# Nanobody substitutions against an XRE family transcriptional regulator

The target is an XRE family transcriptional regulator from Bifidobacterium adolescentis, possibly a single domain of it.

Target sequence: MTYGNINDMASARIRAVMAAQNIPVAKVAEVWHQSVDMASRRINGTVELKLSEIDAFASNTGYKPIDFLADRFEIKMPALADVA

Starting nanobody, numbered sequentially along the chain: QVQLQESGGGLVQPGGSLRLSCAASGSISSFNVVGWYRQVPGKERELVATIDSKEYPAFADSARGRFTISRGNAKNTVYLQMNNLKPEDTAVYYCWSNRFTPTTEETWGQGTQVTVSS

In silico complex, binder last:
Amino acid sequence: MTYGNINDMASARIRAVMAAQNIPVAKVAEVWHQSVDMASRRINGTVELKLSEIDAFASNTGYKPIDFLADRFEIKMPALADVA
Amino acid sequence: QVQLQESGGGLVQPGGSLRLSCAASGSISSFNVVGWYRQVPGKERELVATIDSKEYPAFADSARGRFTISRGNAKNTVYLQMNNLKPEDTAVYYCWSNRFTPTTEETWGQGTQVTVSS
Repeated sequence: MTYGNINDMASARIRAVMAAQNIPVAKVAEVWHQSVDMASRRINGTVELKLSEIDAFASNTGYKPIDFLADRFEIKMPALADVA
Repeated sequence: QVQLQESGGGLVQPGGSLRLSCAASGSISSFNVVGWYRQVPGKERELVATIDSKEYPAFADSARGRFTISRGNAKNTVYLQMNNLKPEDTAVYYCWSNRFTPTTEETWGQGTQVTVSS
């Protein structure tokens, strides 16, 4: 039996990736084509994430969408590989 | 505004354990992420672990399996338990939080030195 719900888990993983990769809320808002207020509410877990939002975030951060829903999650390295 | 103060750093032998504490003033218990970064002089700061208001942890690969992160009873304190310490864990450890508001507010502690040496 898992603790909490899968949407909360995905939100927490998104926040952890944002921290590790130094991604501000405004950048996620751009990725999601949302206002910063809308994005903030999804990042904070006030509003549940859609699968399309998880997909877009994953595509921009080097993850597969399923990584945010899987049993295990690994934070990928920040900045050292920040080569365009 | 949240203010963060770390404690618990020090000198420890390889294979030893150490628990770092981060005390916060103000409200870090709602949708904040609180975590730990570390920095070796001359190198870039790296994320070690995070924990959110619902106590979901996340770990960098270097910390996974050896470190745990938890929130205290009042949820204004965050602990990093570091086990099986290695010399390469020697660094200044910083407590950090981010509110993920539209302005993306973040706060850093002053840092605490962890030295792992024989």

Every structure and outcome here reflects how a predictive model sees the interface, and none comes from an experiment.

## Round 1: F31L+V33E

What happens with a smaller side chain and a new negative charge in CDR1?

Prediction: The pair is neutral in silico. Neither Phe31 nor Leu31 keeps hold of the target. Val33 rests against the target's Arg15, and Glu33 adds a salt bridge to it, but the binder's Asp52 loses its packing there and its Asp61 parts from the target's Glu74. Gains and losses may cancel, and the parent sequence stays.

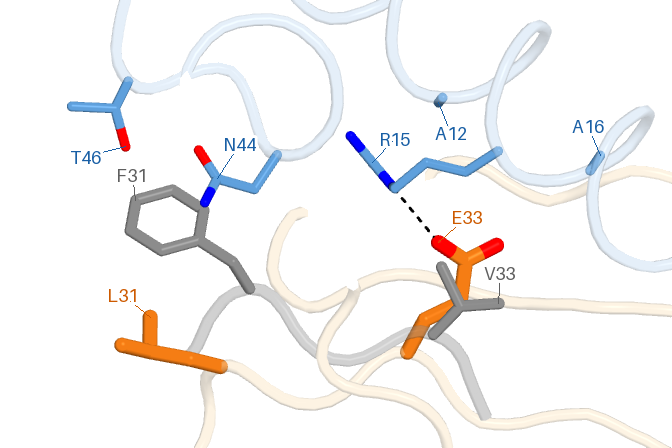
F31L+V33E near the target's Arg15 and Asn44, with old side chains in gray, new ones in orange and target residues in blue. Dashes in these pictures mark polar contacts in a single prediction; the text counts only contacts that most of the models share.

## Round 2: T104I

How does isoleucine compare with threonine at this CDR3 position?

Prediction: Predicted affinity is about the same. Thr104 touches the target's Pro24 and hydrogen-bonds to the Val25 backbone. Ile104, lacking a hydroxyl, trades that bond for broader contact with Asn22, Ile23 and Pro24. The pose shifts, and the binder's Lys54 swaps its salt bridge to the target's Asp8 for a hydrogen bond to the Asn44 backbone. The substitution is not kept.

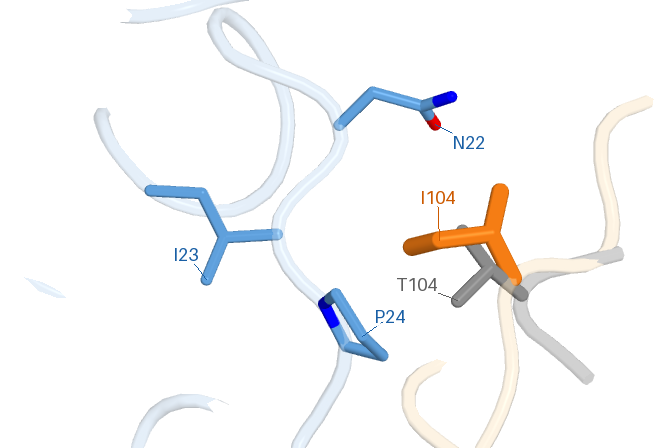
T104I beside the target's Asn22, Ile23 and Pro24, with the old binder laid onto the new pose.

## Round 3: F100K

Can lysine stand in for an aromatic ring in CDR3?

Prediction: The variant underperforms in silico. Phe100 nestles among the target's Arg15, Met18, Val25 and Ile43, while its backbone hydrogen-bonds to Ser40. With Lys100, the model cannot place the binder reliably. A positive charge probably suits neither this largely hydrophobic patch nor its arginine, and Phe100 stays.

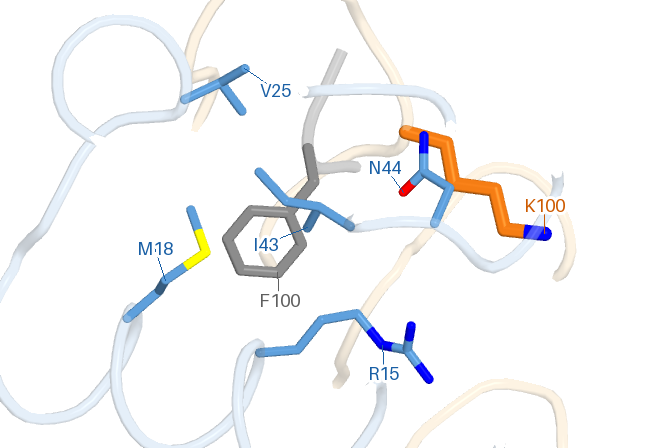
F100K near the target's Arg15, Met18, Val25 and Ile43, with the variant laid onto the earlier pose.

## Round 4: V33I

What does one extra carbon do in CDR1?

Prediction: The modelled interface is essentially unchanged. Ile33 leans on the target's Arg15 just as Val33 does, so the added bulk seems to fit without finding a new partner. The parent sequence keeps valine.

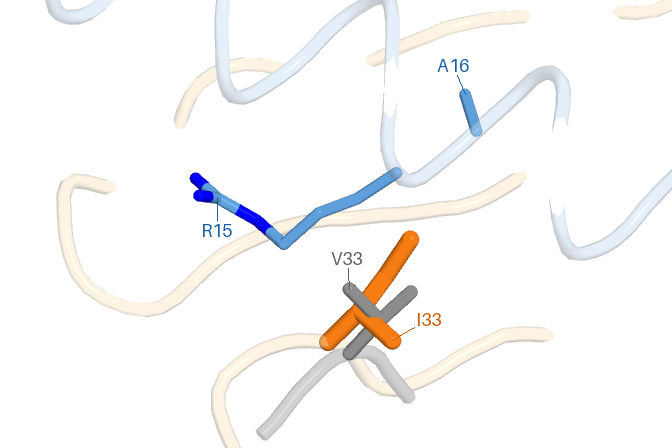
V33I next to the target's Arg15 and Ala16.

## Round 5: T104S

Does the methyl group of the binder's Thr104 matter?

Prediction: Removing it is predicted to be neutral. Ser104 preserves the hydrogen bond to the target's Val25 backbone but gives up contact with Pro24. Elsewhere, the binder's Phe59 gains a backbone hydrogen bond with the target's Ile75, and its Asp52 loses packing against Arg15. The exchange looks even and is not adopted.

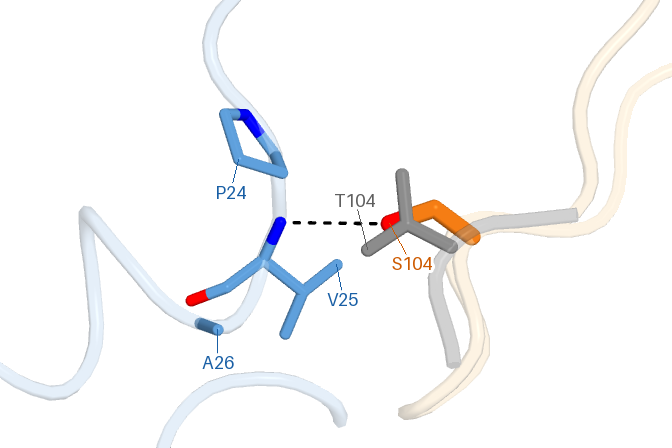
T104S alongside the target's Pro24, Val25 and Ala26.

## Round 6: D52Y

What follows when a CDR2 aspartate becomes tyrosine?

Prediction: The modelled interface deteriorates sharply. Asp52 lies against the target's Arg15 and forms a salt bridge with it. Tyr52 is uncharged and much larger, and the variant has no dependable binding mode. Lost charge pairing, crowding or both could be responsible. Asp52 remains.

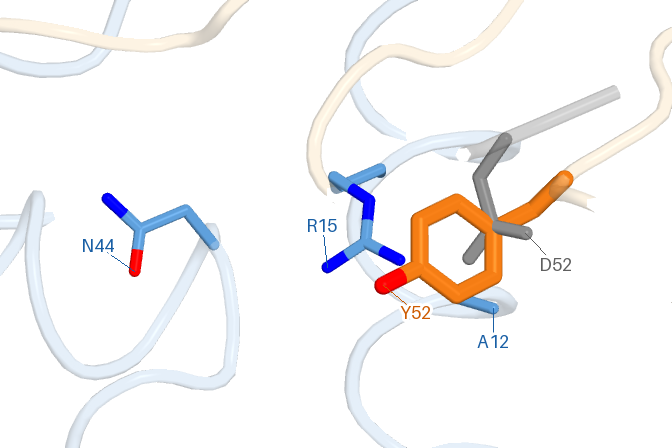
D52Y near the target's Ala12, Arg15 and Asn44.

## Round 7: N98Y

How does the design respond to tyrosine in place of a CDR3 asparagine?

Prediction: The variant outperforms the parent sequence in silico. Asn98 has no lasting partner, whereas Tyr98 reaches the target's Met18, Ala19 and Asn22 and hydrogen-bonds to the Ile23 backbone. A long ring with a polar tip plausibly suits this spot, where a helix gives way to a loop.

The pose also shifts. The binder's Val33 moves from the target's Arg15 to Ala19, Tyr56 gains Tyr3, and Lys54 exchanges packing against Asp8 for a hydrogen bond to the Asn44 backbone. Framework Tyr37 loses its bond to the target's Ala19 backbone. N98Y enters the parent sequence.

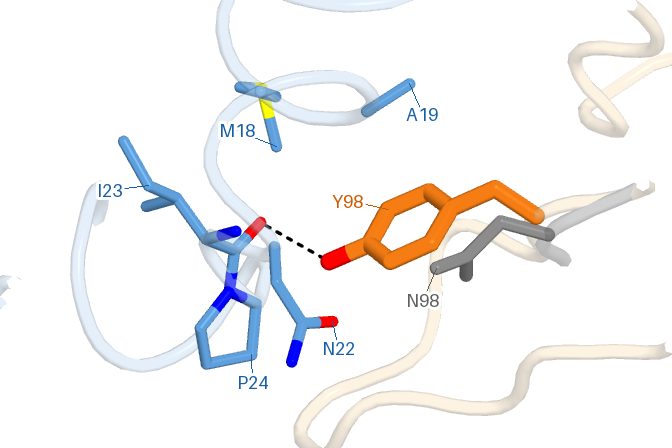
N98Y with the target's Met18, Ala19, Asn22 and Ile23, and the old binder laid onto the new pose.

## Round 8: F100K

How does lysine at position 100 fare with Tyr98 in place?

Prediction: The substitution is predicted to be strongly deleterious. In the shifted pose, Phe100 contacts the target's Arg15 and Met18, and replacing it again leaves the binder's placement uncertain. Two backgrounds now suggest that this site disfavors a positive charge. The variant is dropped.

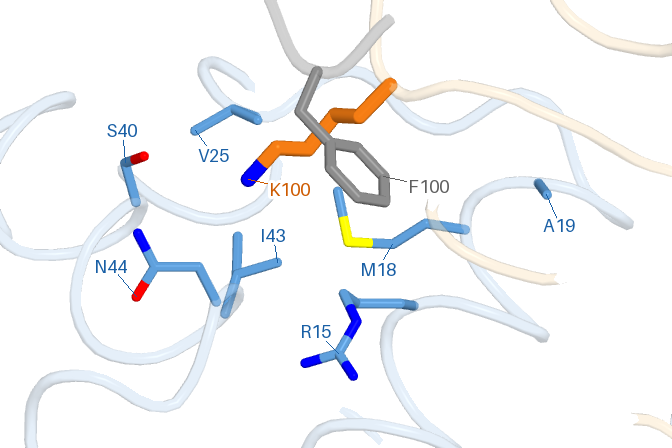
F100K near the target's Arg15, Met18 and Val25.

## Round 9: F100L+T101S

What comes of trimming two neighboring CDR3 side chains?

Prediction: Predicted affinity is higher. Leu100 retains the phenylalanine's contacts with the target's Arg15 and Met18, and Ser101 retains the threonine's backbone-to-backbone hydrogen bond with Val25. The gains lie elsewhere: the binder's Pro102 meets the target's Val36, and Tyr56 meets Asp8. Smaller side chains may let the loop settle more closely, though neither substitution can be credited alone. Both are carried forward.

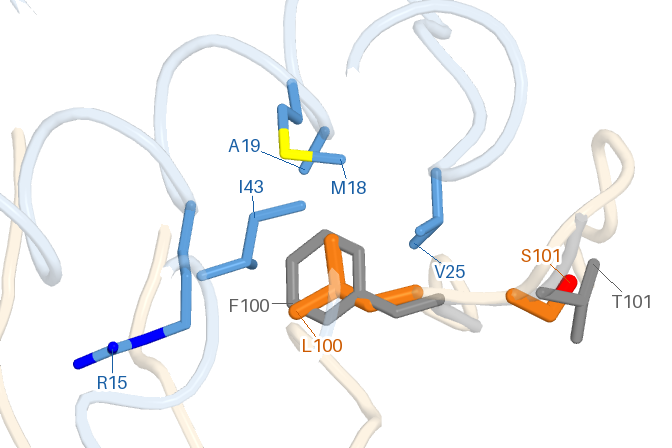
F100L+T101S beside the target's Arg15, Met18 and Val25.

## Round 10: P102E

Does CDR3 depend on its proline?

Prediction: The variant performs on a par with the parent sequence in silico. Like Pro102, Glu102 touches the target's Val36 and forms a backbone hydrogen bond with Ala26. That bond needs no particular side chain, which may explain the tolerance. Proline stays.

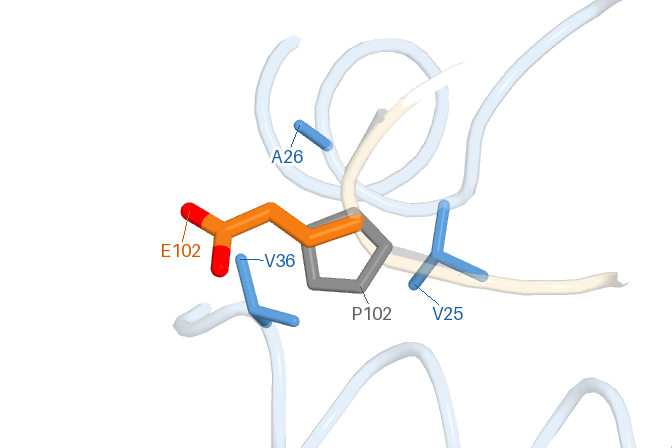
P102E near the target's Val25, Ala26 and Val36.

## Round 11: T104F

What does an aromatic ring do at position 104 of CDR3?

Prediction: Predicted affinity is much lower. Phe104 contacts only the target's Asn22, as Thr104 now does. The binder's Tyr98 loses Asn22 while picking up Met18, and its Thr50 loses the target's Ile75. The ring may compete with Tyr98 for space, though the contacts alone hardly explain so large a drop. It is not retained.

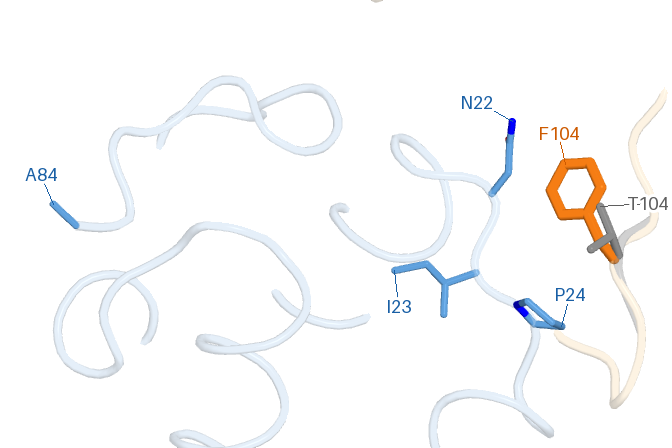
T104F by the target's Asn22, Ile23 and Pro24.

## Round 12: T103S

What is the effect of removing a methyl group from CDR3's Thr103?

Prediction: The variant underperforms by a wide margin in silico. Thr103 only grazes the target's Pro24, and Ser103 makes no consistent contact. Yet the binder's Ser101 and Pro102 lose their backbone hydrogen bonds with the target's Val25 and Ala26, and Tyr56 loses Tyr3, while Tyr98 gains a hydrogen bond to Asn22. Threonine's branched side chain may hold the loop in shape for backbone pairing. The parent sequence keeps it.

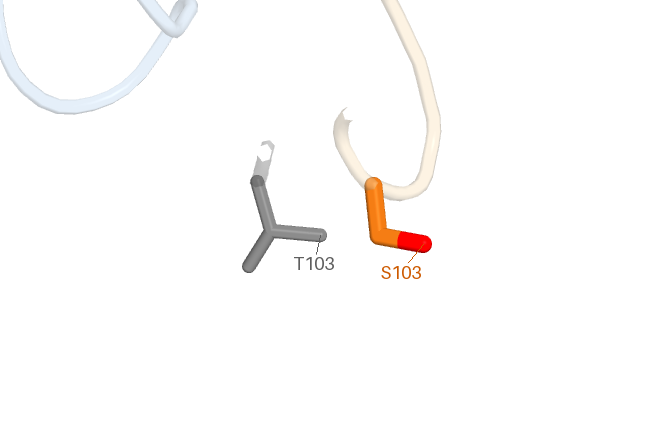
T103S, with the old binder laid onto the new pose and no target residue close enough to draw.

## Round 13: Y56L+T104I

How do aliphatic side chains in CDR2 and CDR3 work together?

Prediction: The modelled interface deteriorates markedly. Tyr56 spans the target's Tyr3, Asp8 and Ala12, while the shorter Leu56 misses Asp8. Ile104 adds the target's Pro24 to the threonine's Asn22 contact, and the binder's Tyr98 gains Met18. Losing the aromatic ring is a plausible cause, but T104I was neutral only in an earlier background, so either could contribute. Neither is kept.

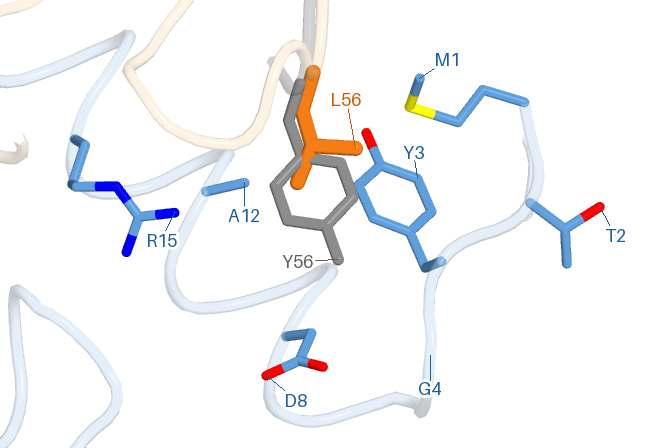
Y56L near the target's Tyr3, Asp8 and Ala12.

## Round 14: D52Q+Y56R

What happens when CDR2 loses an acid and gains a base?

Prediction: The combination is predicted to be highly deleterious. The binder adopts a different pose, in which Gln52 hydrogen-bonds to the target's Ala20 backbone and touches Met77, replacing Asp52's salt bridge to Arg15. Arg56 holds none of Tyr56's contacts with the target's Tyr3, Asp8 and Ala12. Two likely anchors go at once, so their shares cannot be separated. The parent sequence stands.

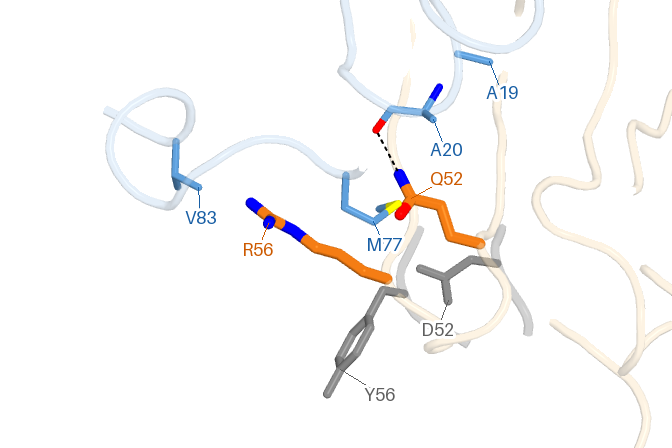
D52Q+Y56R with the target's Ala19, Ala20 and Met77, and the old binder laid onto the new pose.

## Round 15: T50A+K54R

How does CDR2 take an alanine and an arginine?

Prediction: Predicted affinity falls steeply. Thr50 touches the target's Ile75, which Ala50 no longer reaches. Arg54 forms a salt bridge with the target's Asp8 but forfeits Lys54's hydrogen bond to the Asn44 backbone, and its positive charge still sits near Arg15. The new ion pair apparently cannot offset the losses, though either substitution could be responsible. Both are discarded.

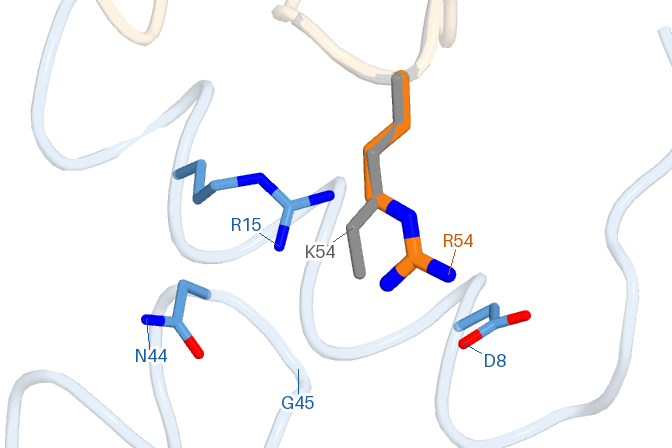
K54R among the target's Asp8, Arg15 and Asn44.

## Round 16: T104G

What if position 104 of CDR3 has no side chain?

Prediction: The modelled interface improves. Gly104 gives up the threonine's contact with the target's Asn22 and just brushes Pro24. Its neighbors gain: the binder's Tyr98 adds packing against the target's Met18 and Ile23, and Glu106 reaches Asn22. Extra room or backbone flexibility may help them settle, consistent with no larger residue having helped here. T104G joins the parent sequence.

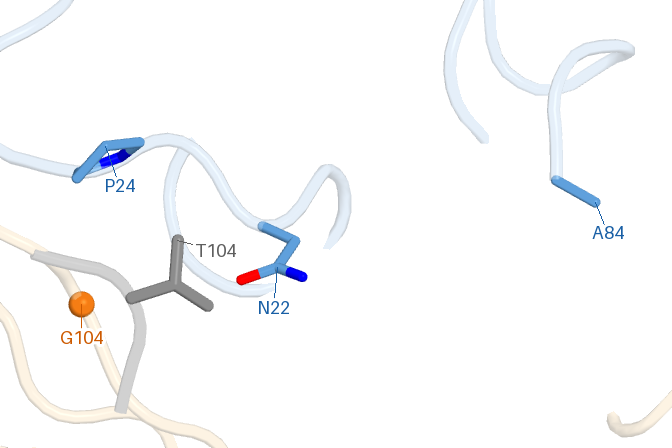
T104G near the target's Asn22 and Pro24.

## Round 17: F31L

What does this CDR1 substitution do by itself?

Prediction: It is neutral in silico. Phe31 now rests against the target's Asn44, and Leu31 lets that contact go, suggesting that it contributes little. The parent sequence is unchanged.

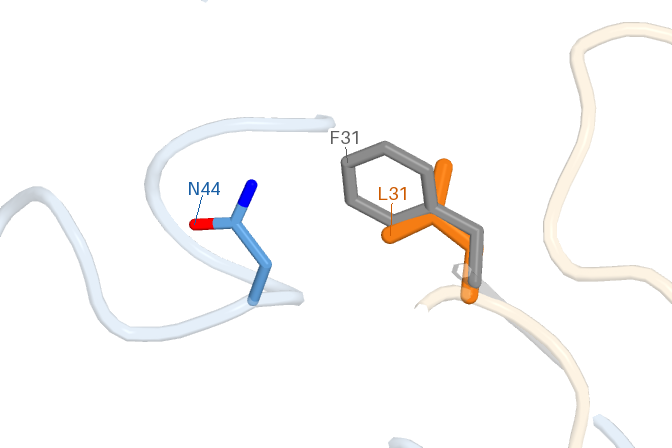
F31L beside the target's Asn44.

## Round 18: L100Y

How does tyrosine compare with leucine at position 100 of CDR3?

Prediction: Predicted affinity is far lower. Tyr100 keeps the leucine's contacts with the target's Arg15 and Met18 and adds a hydrogen bond to the Arg15 backbone. However, the binder's Tyr98 loses its packing against Met18 and Ile23. Phenylalanine was accommodated here earlier, so the hydroxyl's added length and polarity may be what unsettles the neighboring ring. Leu100 stays.

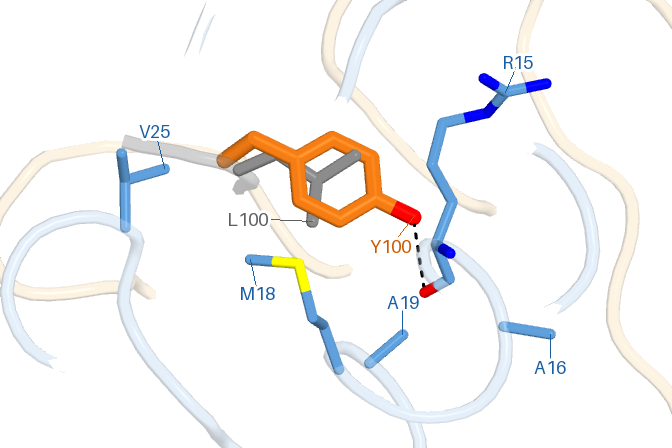
L100Y near the target's Arg15, Met18 and Ala19.

## What this target wants from a binder

The best design carries N98Y+F100L+T101S+T104G, all in CDR3. It far outperforms the starting nanobody in silico, and its interface is modelled with confidence.

Final sequence: QVQLQESGGGLVQPGGSLRLSCAASGSISSFNVVGWYRQVPGKERELVATIDSKEYPAFADSARGRFTISRGNAKNTVYLQMNNLKPEDTAVYYCWSYRLSPTGEETWGQGTQVTVSS

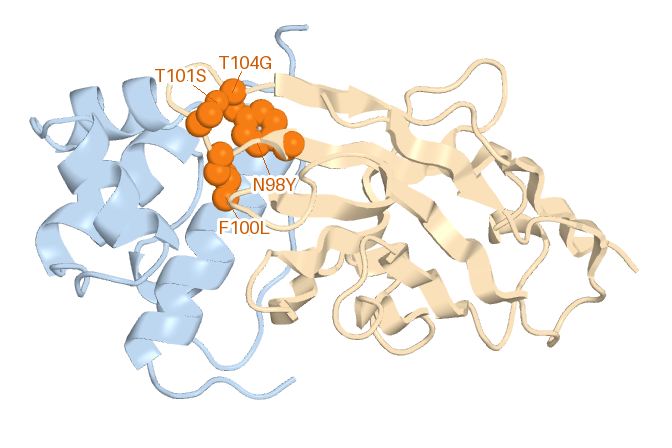
The final complex, with the target in pale blue, the binder in pale orange and side chains that differ from the start as orange spheres.

The predictions favor a CDR3 that covers the target from Arg15 to Ala26. Tyrosine at binder position 98 lies over Met18, Ala19, Asn22 and Ile23 and bonds to the backbone, while a hydrophobic residue at 100, leucine in the best design, meets Arg15 and Met18. Binder positions 101 and 102 pair with the backbone of the target's Val25 and Ala26, apparently supported by threonine at 103. Glycine is preferred at 104.

In CDR2, the predictions favor Asp52 opposite the target's Arg15. They also support keeping Tyr56 against the target's Tyr3 and Ala12, Thr50 against Ile75 and Lys54 by Asn44, although these three were changed only in pairs. Binder positions 31, 33 and 102 tolerate the alternatives tried.

The predictions argue against lysine or tyrosine at 100, serine at 103, phenylalanine at 104 and giving up the acid at 52. An added salt bridge or hydrogen bond does not by itself raise predicted affinity, especially when neighboring contacts are lost along the way.